Client: The target is a FIST domain-containing protein from Halobacteria: MSADKRAEFLAGERTDDVALFLADSFVSNESIADYGESVPGGTLLIVSGDTGRSVFQKATGMEAMGFAKQAMGTEGDIAADLSAADCPEGDHDVEFIFAFAEEQNEEVGGLYGEGDVIHAYAYCACGTAFSHKWVAGER

The starting antibody Fv is: VH: EVQLVESGGGLVQPGGSLRLSCAASGFTLSRSIMNWVRQAPGKGLEWVSWISGVLGNTYYADSVKGRFTISRDNAKNSLSLQMNSLRDEDTAVYYCARASHIDNPIAIDVWGQGTTVTVSS VL: DIQMTQSPSSVSASVGDRVTITCRASQGINNSLAWYQQKPGKAPKFLIYAASNLQSGVPSRFSGSGSGTDFTLTISSLQPEDFATYYCLQSDSIRDTFGGGTKVEIK

Computed backbone of the complex, before any changes:
């Protein structure tokens, strides 16, 4: 049943939810792992926006929108299944990935004109934050 | 058509409270960055508060922090600003405004018509 | 908060004139700056984002430049409909900040 949530999120069918991937090497609070799906290398949660905001802050010590602003400044490659990412600074381990969907805005154009946009943000063990975006359902 | 319509402005005494509302149509408010911006008579624009989209993070200008609360009602597709402990300097036209997308959060592409709040004894 | 110093506070100009408006940030904001136009009794209208990118439907006589702390809005040949007040806005921090505004008036 949890695999259905990830697929629905990636297809743009859970627009009030967010995704949070926490690497095994990063997570020290086993109670967070009980709320998510075990995936290769870590735990993936698909939860409401309010819950995701709280869980993100508890797990990372960061405020989610502050982190997103930091990550927007650097583009990188984040796996479409949200369970891995390639650090742009080298062959490093990614500690967490955070993602949400933004509603299509035809007035802006580009990706935003083509459909809902998934924004993903990753944090590397080296301290690099980076971002990747794509139209929901098209990866 | 994308539209924002503010309401709830009025005359209130110092120390009083007032709740502004903003009805959104043509888009899903809960997935957009939403702002309150005010303009005192004869003065420039002043950012008041914003709420992030699906995450619901809230932020406030120092001048209103602790007194004002931004919130939304997803079922009604509406934004609110609860204003408590009002002061003379809060007198302004209050605008509800939408950011066009998160990659450029300062690109406010939709503004409401404004609602006037007057704080006087 | 990041302070935005906008200058001049007003300018008198004639149709056809080139008008330059500046904003300076109290600290570096990269290119996280927008420009807005406001006519009396109206809500602001969005002109430029990311310091230099024109919003769809904005005439090409408007241009923006700058990065870091110093930014400029230029109207290359002023038209009658351009008499308005112009504001810059920064959003590099979590809390947004407007400049004080520049009123462009008919000479």
């Amino acid at each position: 049943m949890s695999a259905d949530k990830r697929a629905e999120f990636l297809a743009g069918e859970r627009t009030d939810d967010v995704a949070l991937f926490l690497a095994d090497s990063f997570v020290s609070n086993e109670s967070i792992a009980d709320y998510g799906e075990s995936v290769p290398g870590g735990t993936l949660l698909i939860v409401s926006g309010d819950t995701g905001r709280s869980v993100f802050q508890k797990a990372t010590g960061m405020e989610a929108m502050g982190f997103a602003k930091q990550a927007m400044g650097t583009e990188g490659d984040i796996a479409a299944d949200l369970s891995a990412a390639d650090c742009p600074e080298g062959d490093h381990d990614v500690e967490f990935i955070f993602a949400f969907a933004e509603e299509q805005n035809e007035e802006v154009g580009g990706l935003y004109g083509e459909g809902d946009v998934i924004h993903a943000y990753a944090y590397c063990a080296c301290g690099t934050a980076f971002s990747h975006k794509w139209v929901a359902g098209e990866r | 058509e994308v539209q924002l319509v503010e309401s709830g402005g009025g005359l209130v005494q110092p120390g009083g409270s007032l709740r502004l509302s903003c009805a959104a149509s043509g888009f899903t408010l809960s997935r957009s960055i939403m702002n309150w911006v005010r303009q005192a008579p004869g003065k420039g624009l002043e950012w008041v508060s914003w709420i992030s989209g699906v995450l619901g993070n809230t932020y406030y200008a120092d001048s209103v922090k602790g007194r004002f609360t931004i919130s939304r009602d997803n079922a009604k597709n509406s934004l609110s600003l609860q204003m408590n402990s009002l002061r003379d300097e809060d007198t302004a036209v209050y605008y509800c405004a939408r950011a066009s997308h998160i990659d450029n959060p300062i690109a406010i592409d939709v503004w409401g018509q404004g609602t006037t709040v007057t704080v006087s004894s | 908060d990041i302070q935005m110093t906008q200058s001049p506070s007003s300018v008198s100009a004639s149709v056809g004139d080139r008008v330059t408006i500046t904003c300076r940030a109290s600290q570096g904001i990269n290119n996280s700056l927008a420009w807005y136009q406001q006519k009396p009794g109206k809500a602001p209208k969005f002109l430029i984002y990311a310091a230099s990118n024109l919003q769809s439907g904005v005439p090409s006589r408007f241009s923006g430049s700058g990065s870091g702390t110093d930014f400029t809005l230029t109207i290359s040949s002023l038209q009658p409909e351009d008499f308005a007040t112009y504001y810059c806005l920064q959003s590099d921090s979590i809390r947004d900040t407007f400049g004080g505004g520049t009123k462009v008036e008919i000479k």

Consultant: Every structure and change in binding here is a prediction, not a measurement.

Client: Numbering each chain sequentially, does I to H at heavy position 33 give better affinity than the starting design has?

Consultant: No, far poorer predicted affinity, so the start remains the incumbent. Heavy I33 has no steady target contact, and the mutant cannot be placed reliably, so contacts don't explain the drop.

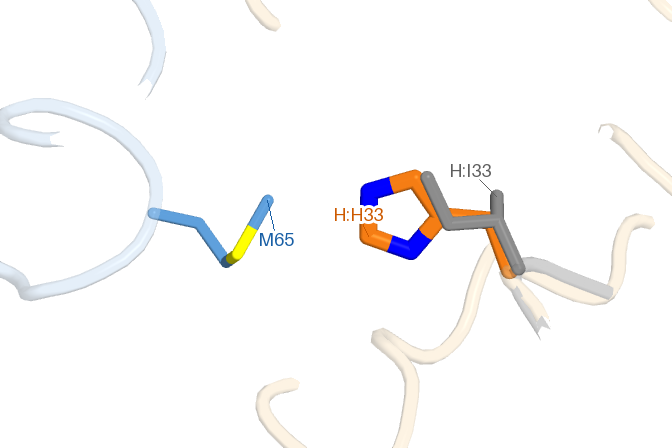
Heavy I33 (gray) to H (orange) near target M65 (blue), with the mutant laid onto the earlier pose. Only one of the repeated predictions is pictured each time, with dashes for its possible hydrogen bonds; only those that persist from model to model count as bonds in the text.

Client: Is the mutant with H to F at heavy position 101 a stronger binder than the incumbent?

Consultant: No, it is predicted to be weaker. Heavy H101 rests against target V108 and Y112. With phenylalanine the binding geometry is uncertain, as is the fate of those contacts.

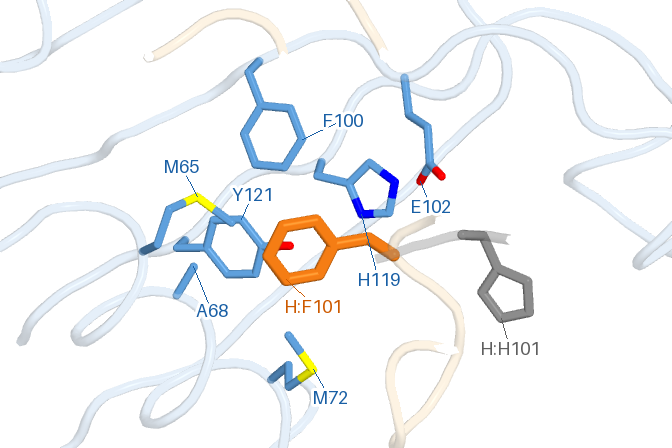
Heavy H101 to F, with target M72, F100, E102 and H119.

Client: Which better describes P to T at heavy position 105: a stronger binder or a weaker one?

Consultant: A far stronger one in the predictions, and the new incumbent. Proline grazes target K69, while threonine grazes target M72. Elsewhere, heavy R31 gains a hydrogen bond to the target's A101 backbone, heavy S100 gains one to target N105, and heavy L55 meets target V18. Heavy I102 leaves target F100, E102 and H119. Removing the rigid proline may let CDR-H3 settle differently.

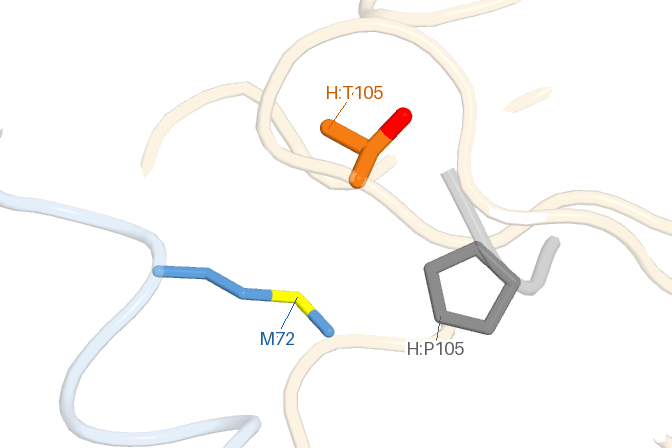
Heavy P105 to T near target M72, with the old binder laid onto the new pose.

Client: What's V to P at heavy position 54 likely to do to binding?

Consultant: It is expected to diminish it greatly. Valine sits against target D16, whereas proline only skims that residue and its surroundings. Heavy R31 loses its bond to target A101, and light I94 loses contact with target M65. Proline may distort CDR-H2.

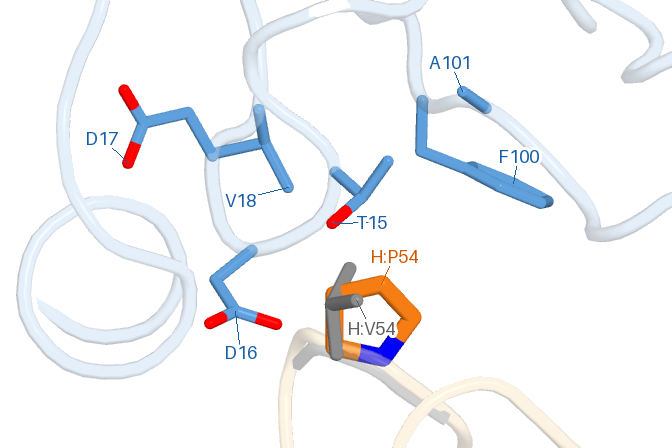
Heavy V54 to P, with target T15, D16, V18 and A101.

Client: Sort R to T at heavy position 98: stronger binder, weaker binder, or no change.

Consultant: Weaker binder, by a large predicted margin. Heavy R98 only brushes target N105, and the mutant has no dependable placement. So faint a contact explains little, though arginine might support the base of CDR-H3.

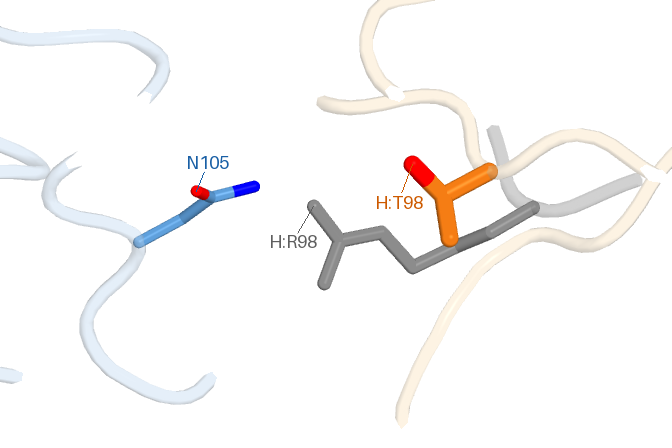
Heavy R98 to T, with target N105.

Client: After S to L at heavy position 100, does the antibody bind more or less avidly?

Consultant: Less avidly, the predictions suggest. Serine's hydrogen bond to target N105 gives way to leucine packing against target V108. Heavy H101 gains a backbone bond to target Y112 but loses a bond to target E102, and heavy R31 loses its bond to target A101. The added packing apparently cannot repay the polar losses.

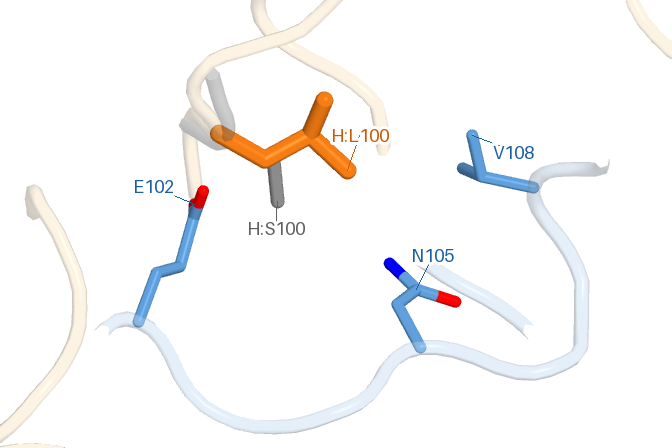
Heavy S100 to L, with target E102, N105 and V108.

Client: Does S to R at light position 32 give better affinity than the incumbent has?

Consultant: Yes, better predicted affinity, and this mutation is carried forward. Serine makes no lasting contact, while arginine hydrogen-bonds to the backbone of target K69. Its longer reach plausibly helps, even though heavy N104 loses hydrogen bonds to target E75 and K133.

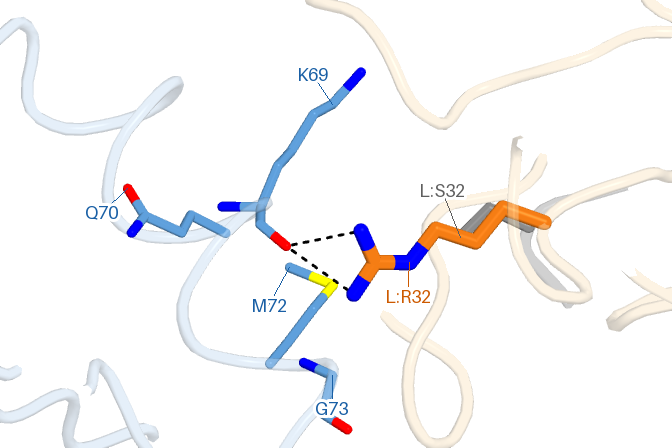
Light S32 to R, with target K69, Q70, M72 and G73.

Client: Is the mutant with R to F at heavy position 31 a stronger binder?

Consultant: No, it is modelled as far weaker. Arginine lies against target T15 and E103 and forms a salt bridge with target D116. Phenylalanine contacts target T15 and D16 but offers no charge, which probably suits this acidic patch poorly.

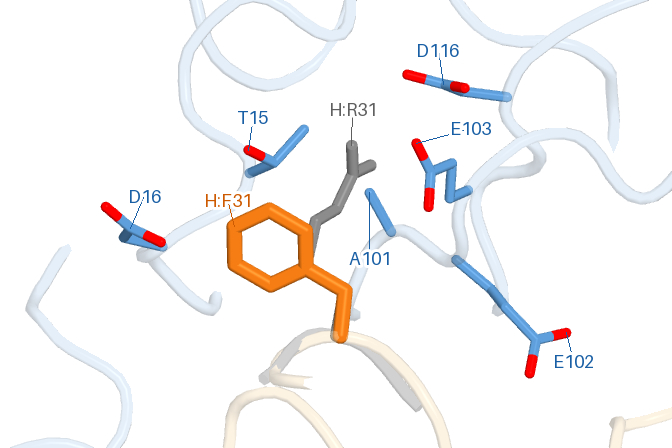
Heavy R31 to F, with target T15, D16, E103 and D116.

Client: Which describes I to L at light position 94: stronger or weaker?

Consultant: Neither; predicted binding is equivalent, so the incumbent stays. Both side chains nestle against target M65 and G66, suggesting that either hydrophobic shape fits. Light D96 loses its salt bridge to target K69 without an evident net cost.

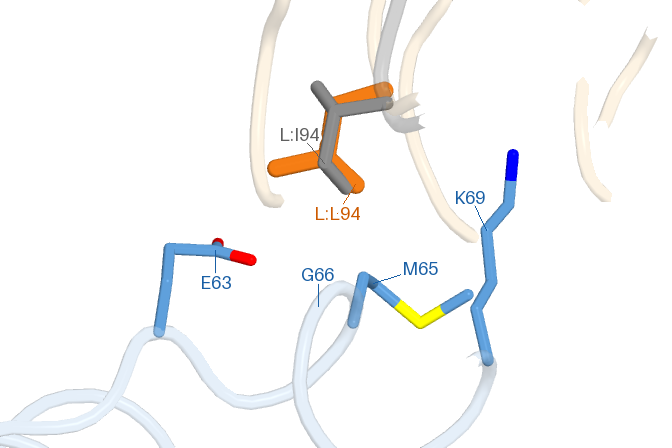
Light I94 to L, with target M65, G66 and K69.

Client: What's F to N at heavy position 27 likely to do?

Consultant: Diminish binding, according to the predictions. Either residue only grazes target E103, but heavy V2 loses its packing against target E107. The aromatic ring may brace CDR-H1 and the nearby start of the chain.

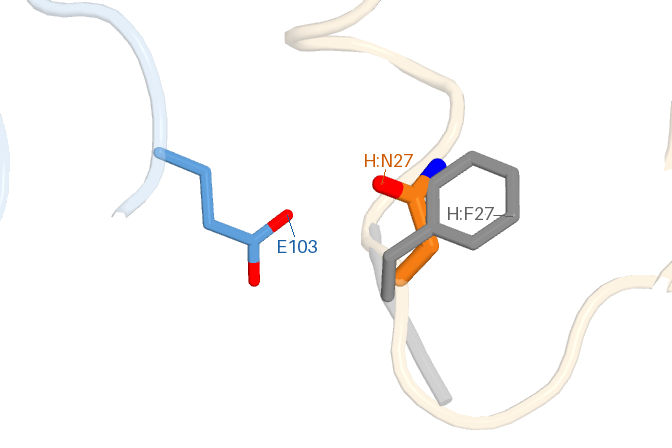
Heavy F27 to N, with target E103.

Client: Where does D to V at heavy position 103 belong: stronger, weaker, or no change?

Consultant: Weaker, as computed. Both residues hydrogen-bond through their backbone to target Y112, and valine adds a backbone bond to target K133, so the contacts don't account for the decline. Aspartate's negative charge may be preferable near that lysine.

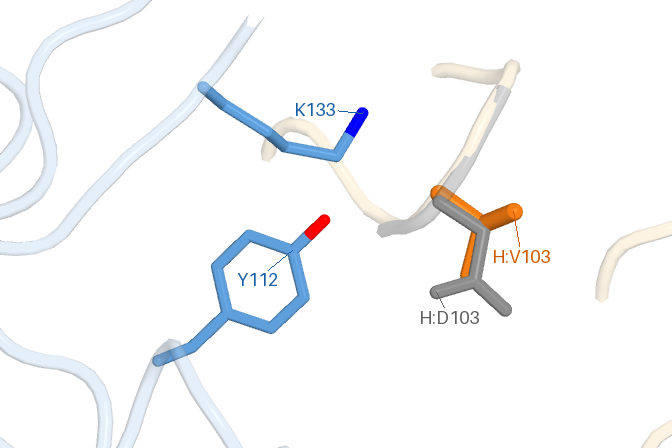
Heavy D103 to V, with target Y112 and K133.

Client: After I to H at heavy position 33, now on the current incumbent, is binding more or less avid?

Consultant: More avid, by prediction, and this mutant becomes the incumbent. Isoleucine scarcely reaches target M65, while histidine packs against it. The same mutation fares far worse on the starting design, so its value appears to depend on heavy T105, light R32 or both.

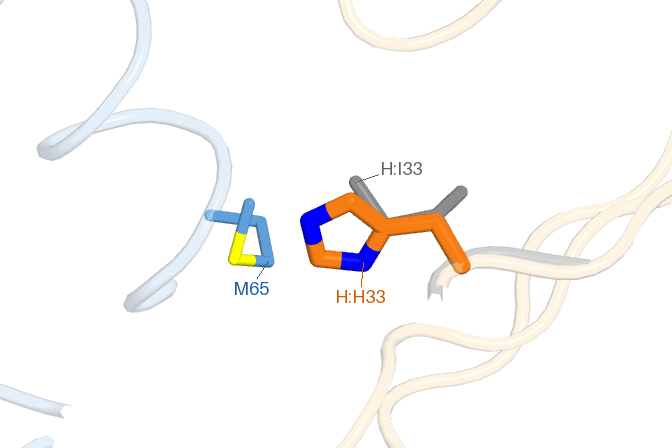
Heavy I33 to H, with target M65.

Client: Does H to F at heavy position 101 give better affinity on this background?

Consultant: No, poorer predicted affinity again. Histidine now lies against target F100, E102 and H119. Phenylalanine keeps the first two and the backbone bond to target E102, but trades target H119 for M65 and M72. Heavy D103 gains a hydrogen bond to target Y112, while heavy H33 loses target M65. The larger, nonpolar ring may fit this partly polar site less well.

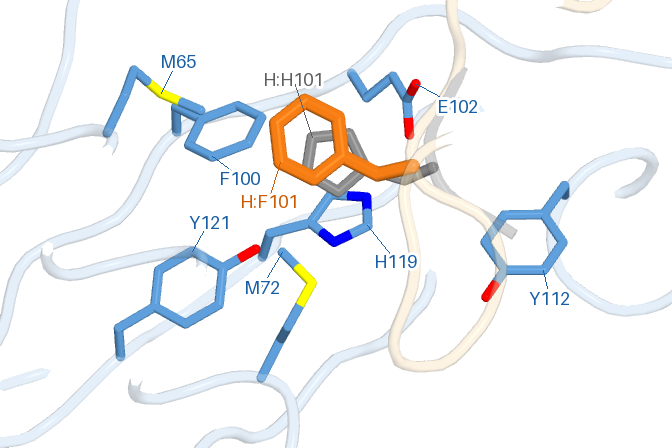
Heavy H101 to F, with target M65, M72, F100, E102 and H119.

Client: Is the mutant with Q to R at light position 55 a stronger binder?

Consultant: No, it is predicted to be equivalent, and glutamine stays. A hydrogen bond to the backbone of target E107 becomes a salt bridge with that residue, and heavy N57 gains contact with target M65. Exchanging one polar link for another seems to bring little.

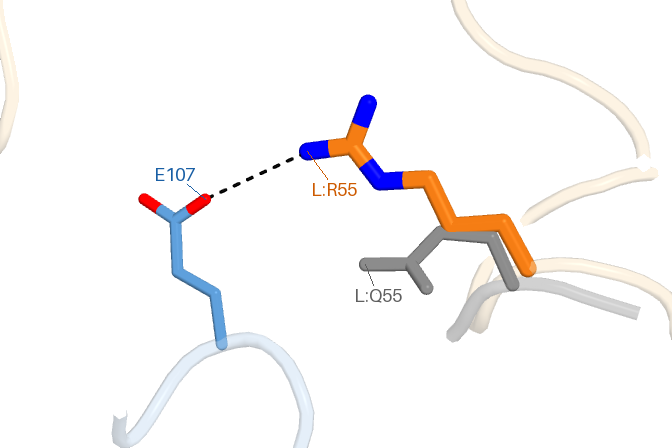
Light Q55 to R, with target E107.

Client: Which describes R to E at light position 32: a stronger binder or a weaker one?

Consultant: A weaker one, as modelled. Glutamate cannot donate arginine's hydrogen bond to the target's K69 backbone and hardly touches that residue. Heavy N57 and Y59 also lose bonds to target E63. Heavy L55 picks up target A64, and heavy N104 regains its bonds to target E75 and K133, apparently without making up the difference.

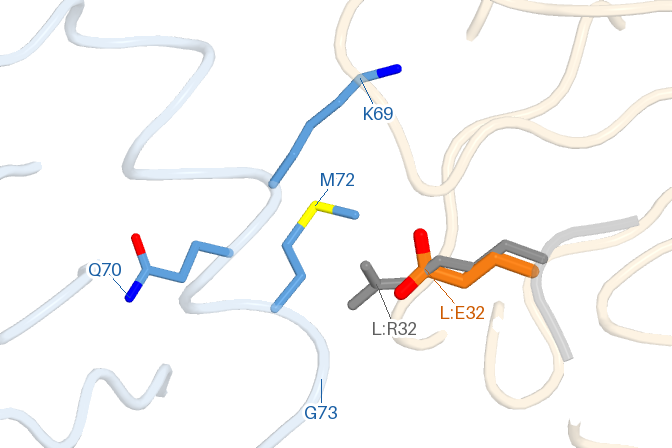
Light R32 to E, with target K69, Q70, M72 and G73.

Client: Which design ranks best overall?

Consultant: The one combining P to T at heavy position 105, S to R at light position 32 and I to H at heavy position 33. It is predicted to bind far better than the start, with a confidently modelled interface: VH: EVQLVESGGGLVQPGGSLRLSCAASGFTLSRSHMNWVRQAPGKGLEWVSWISGVLGNTYYADSVKGRFTISRDNAKNSLSLQMNSLRDEDTAVYYCARASHIDNTIAIDVWGQGTTVTVSS VL: DIQMTQSPSSVSASVGDRVTITCRASQGINNRLAWYQQKPGKAPKFLIYAASNLQSGVPSRFSGSGSGTDFTLTISSLQPEDFATYYCLQSDSIRDTFGGGTKVEIK

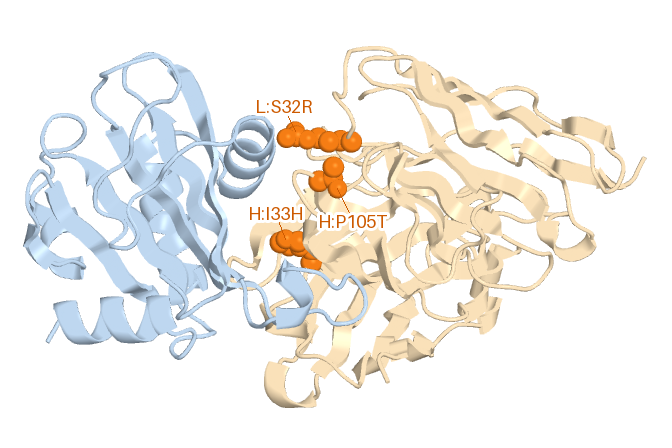
The final complex, with the target pale blue, the antibody pale orange and the mutated side chains as orange spheres.

Client: What does this target want from a binder?

Consultant: The predictions favor surrounding target M65 with rings and hydrophobic side chains: heavy W50 and L55, isoleucine or leucine at light 94, and heavy H33 once the other two mutations are present. They favor arginine at heavy 31 for the acidic patch around target E103 and D116, and at light 32 to reach the target's K69 backbone. In heavy CDR-H3, they prefer small, polar S100 and R98 bonding to target N105, H101 against target F100, E102 and H119, and aspartate at heavy 103.

They argue against proline at heavy 54 or 105, against the hydrophobic replacements tried at heavy 31, 100, 101 and 103, and against glutamate at light 32. They also favor keeping heavy F27, a reminder that a residue can matter while making little direct contact.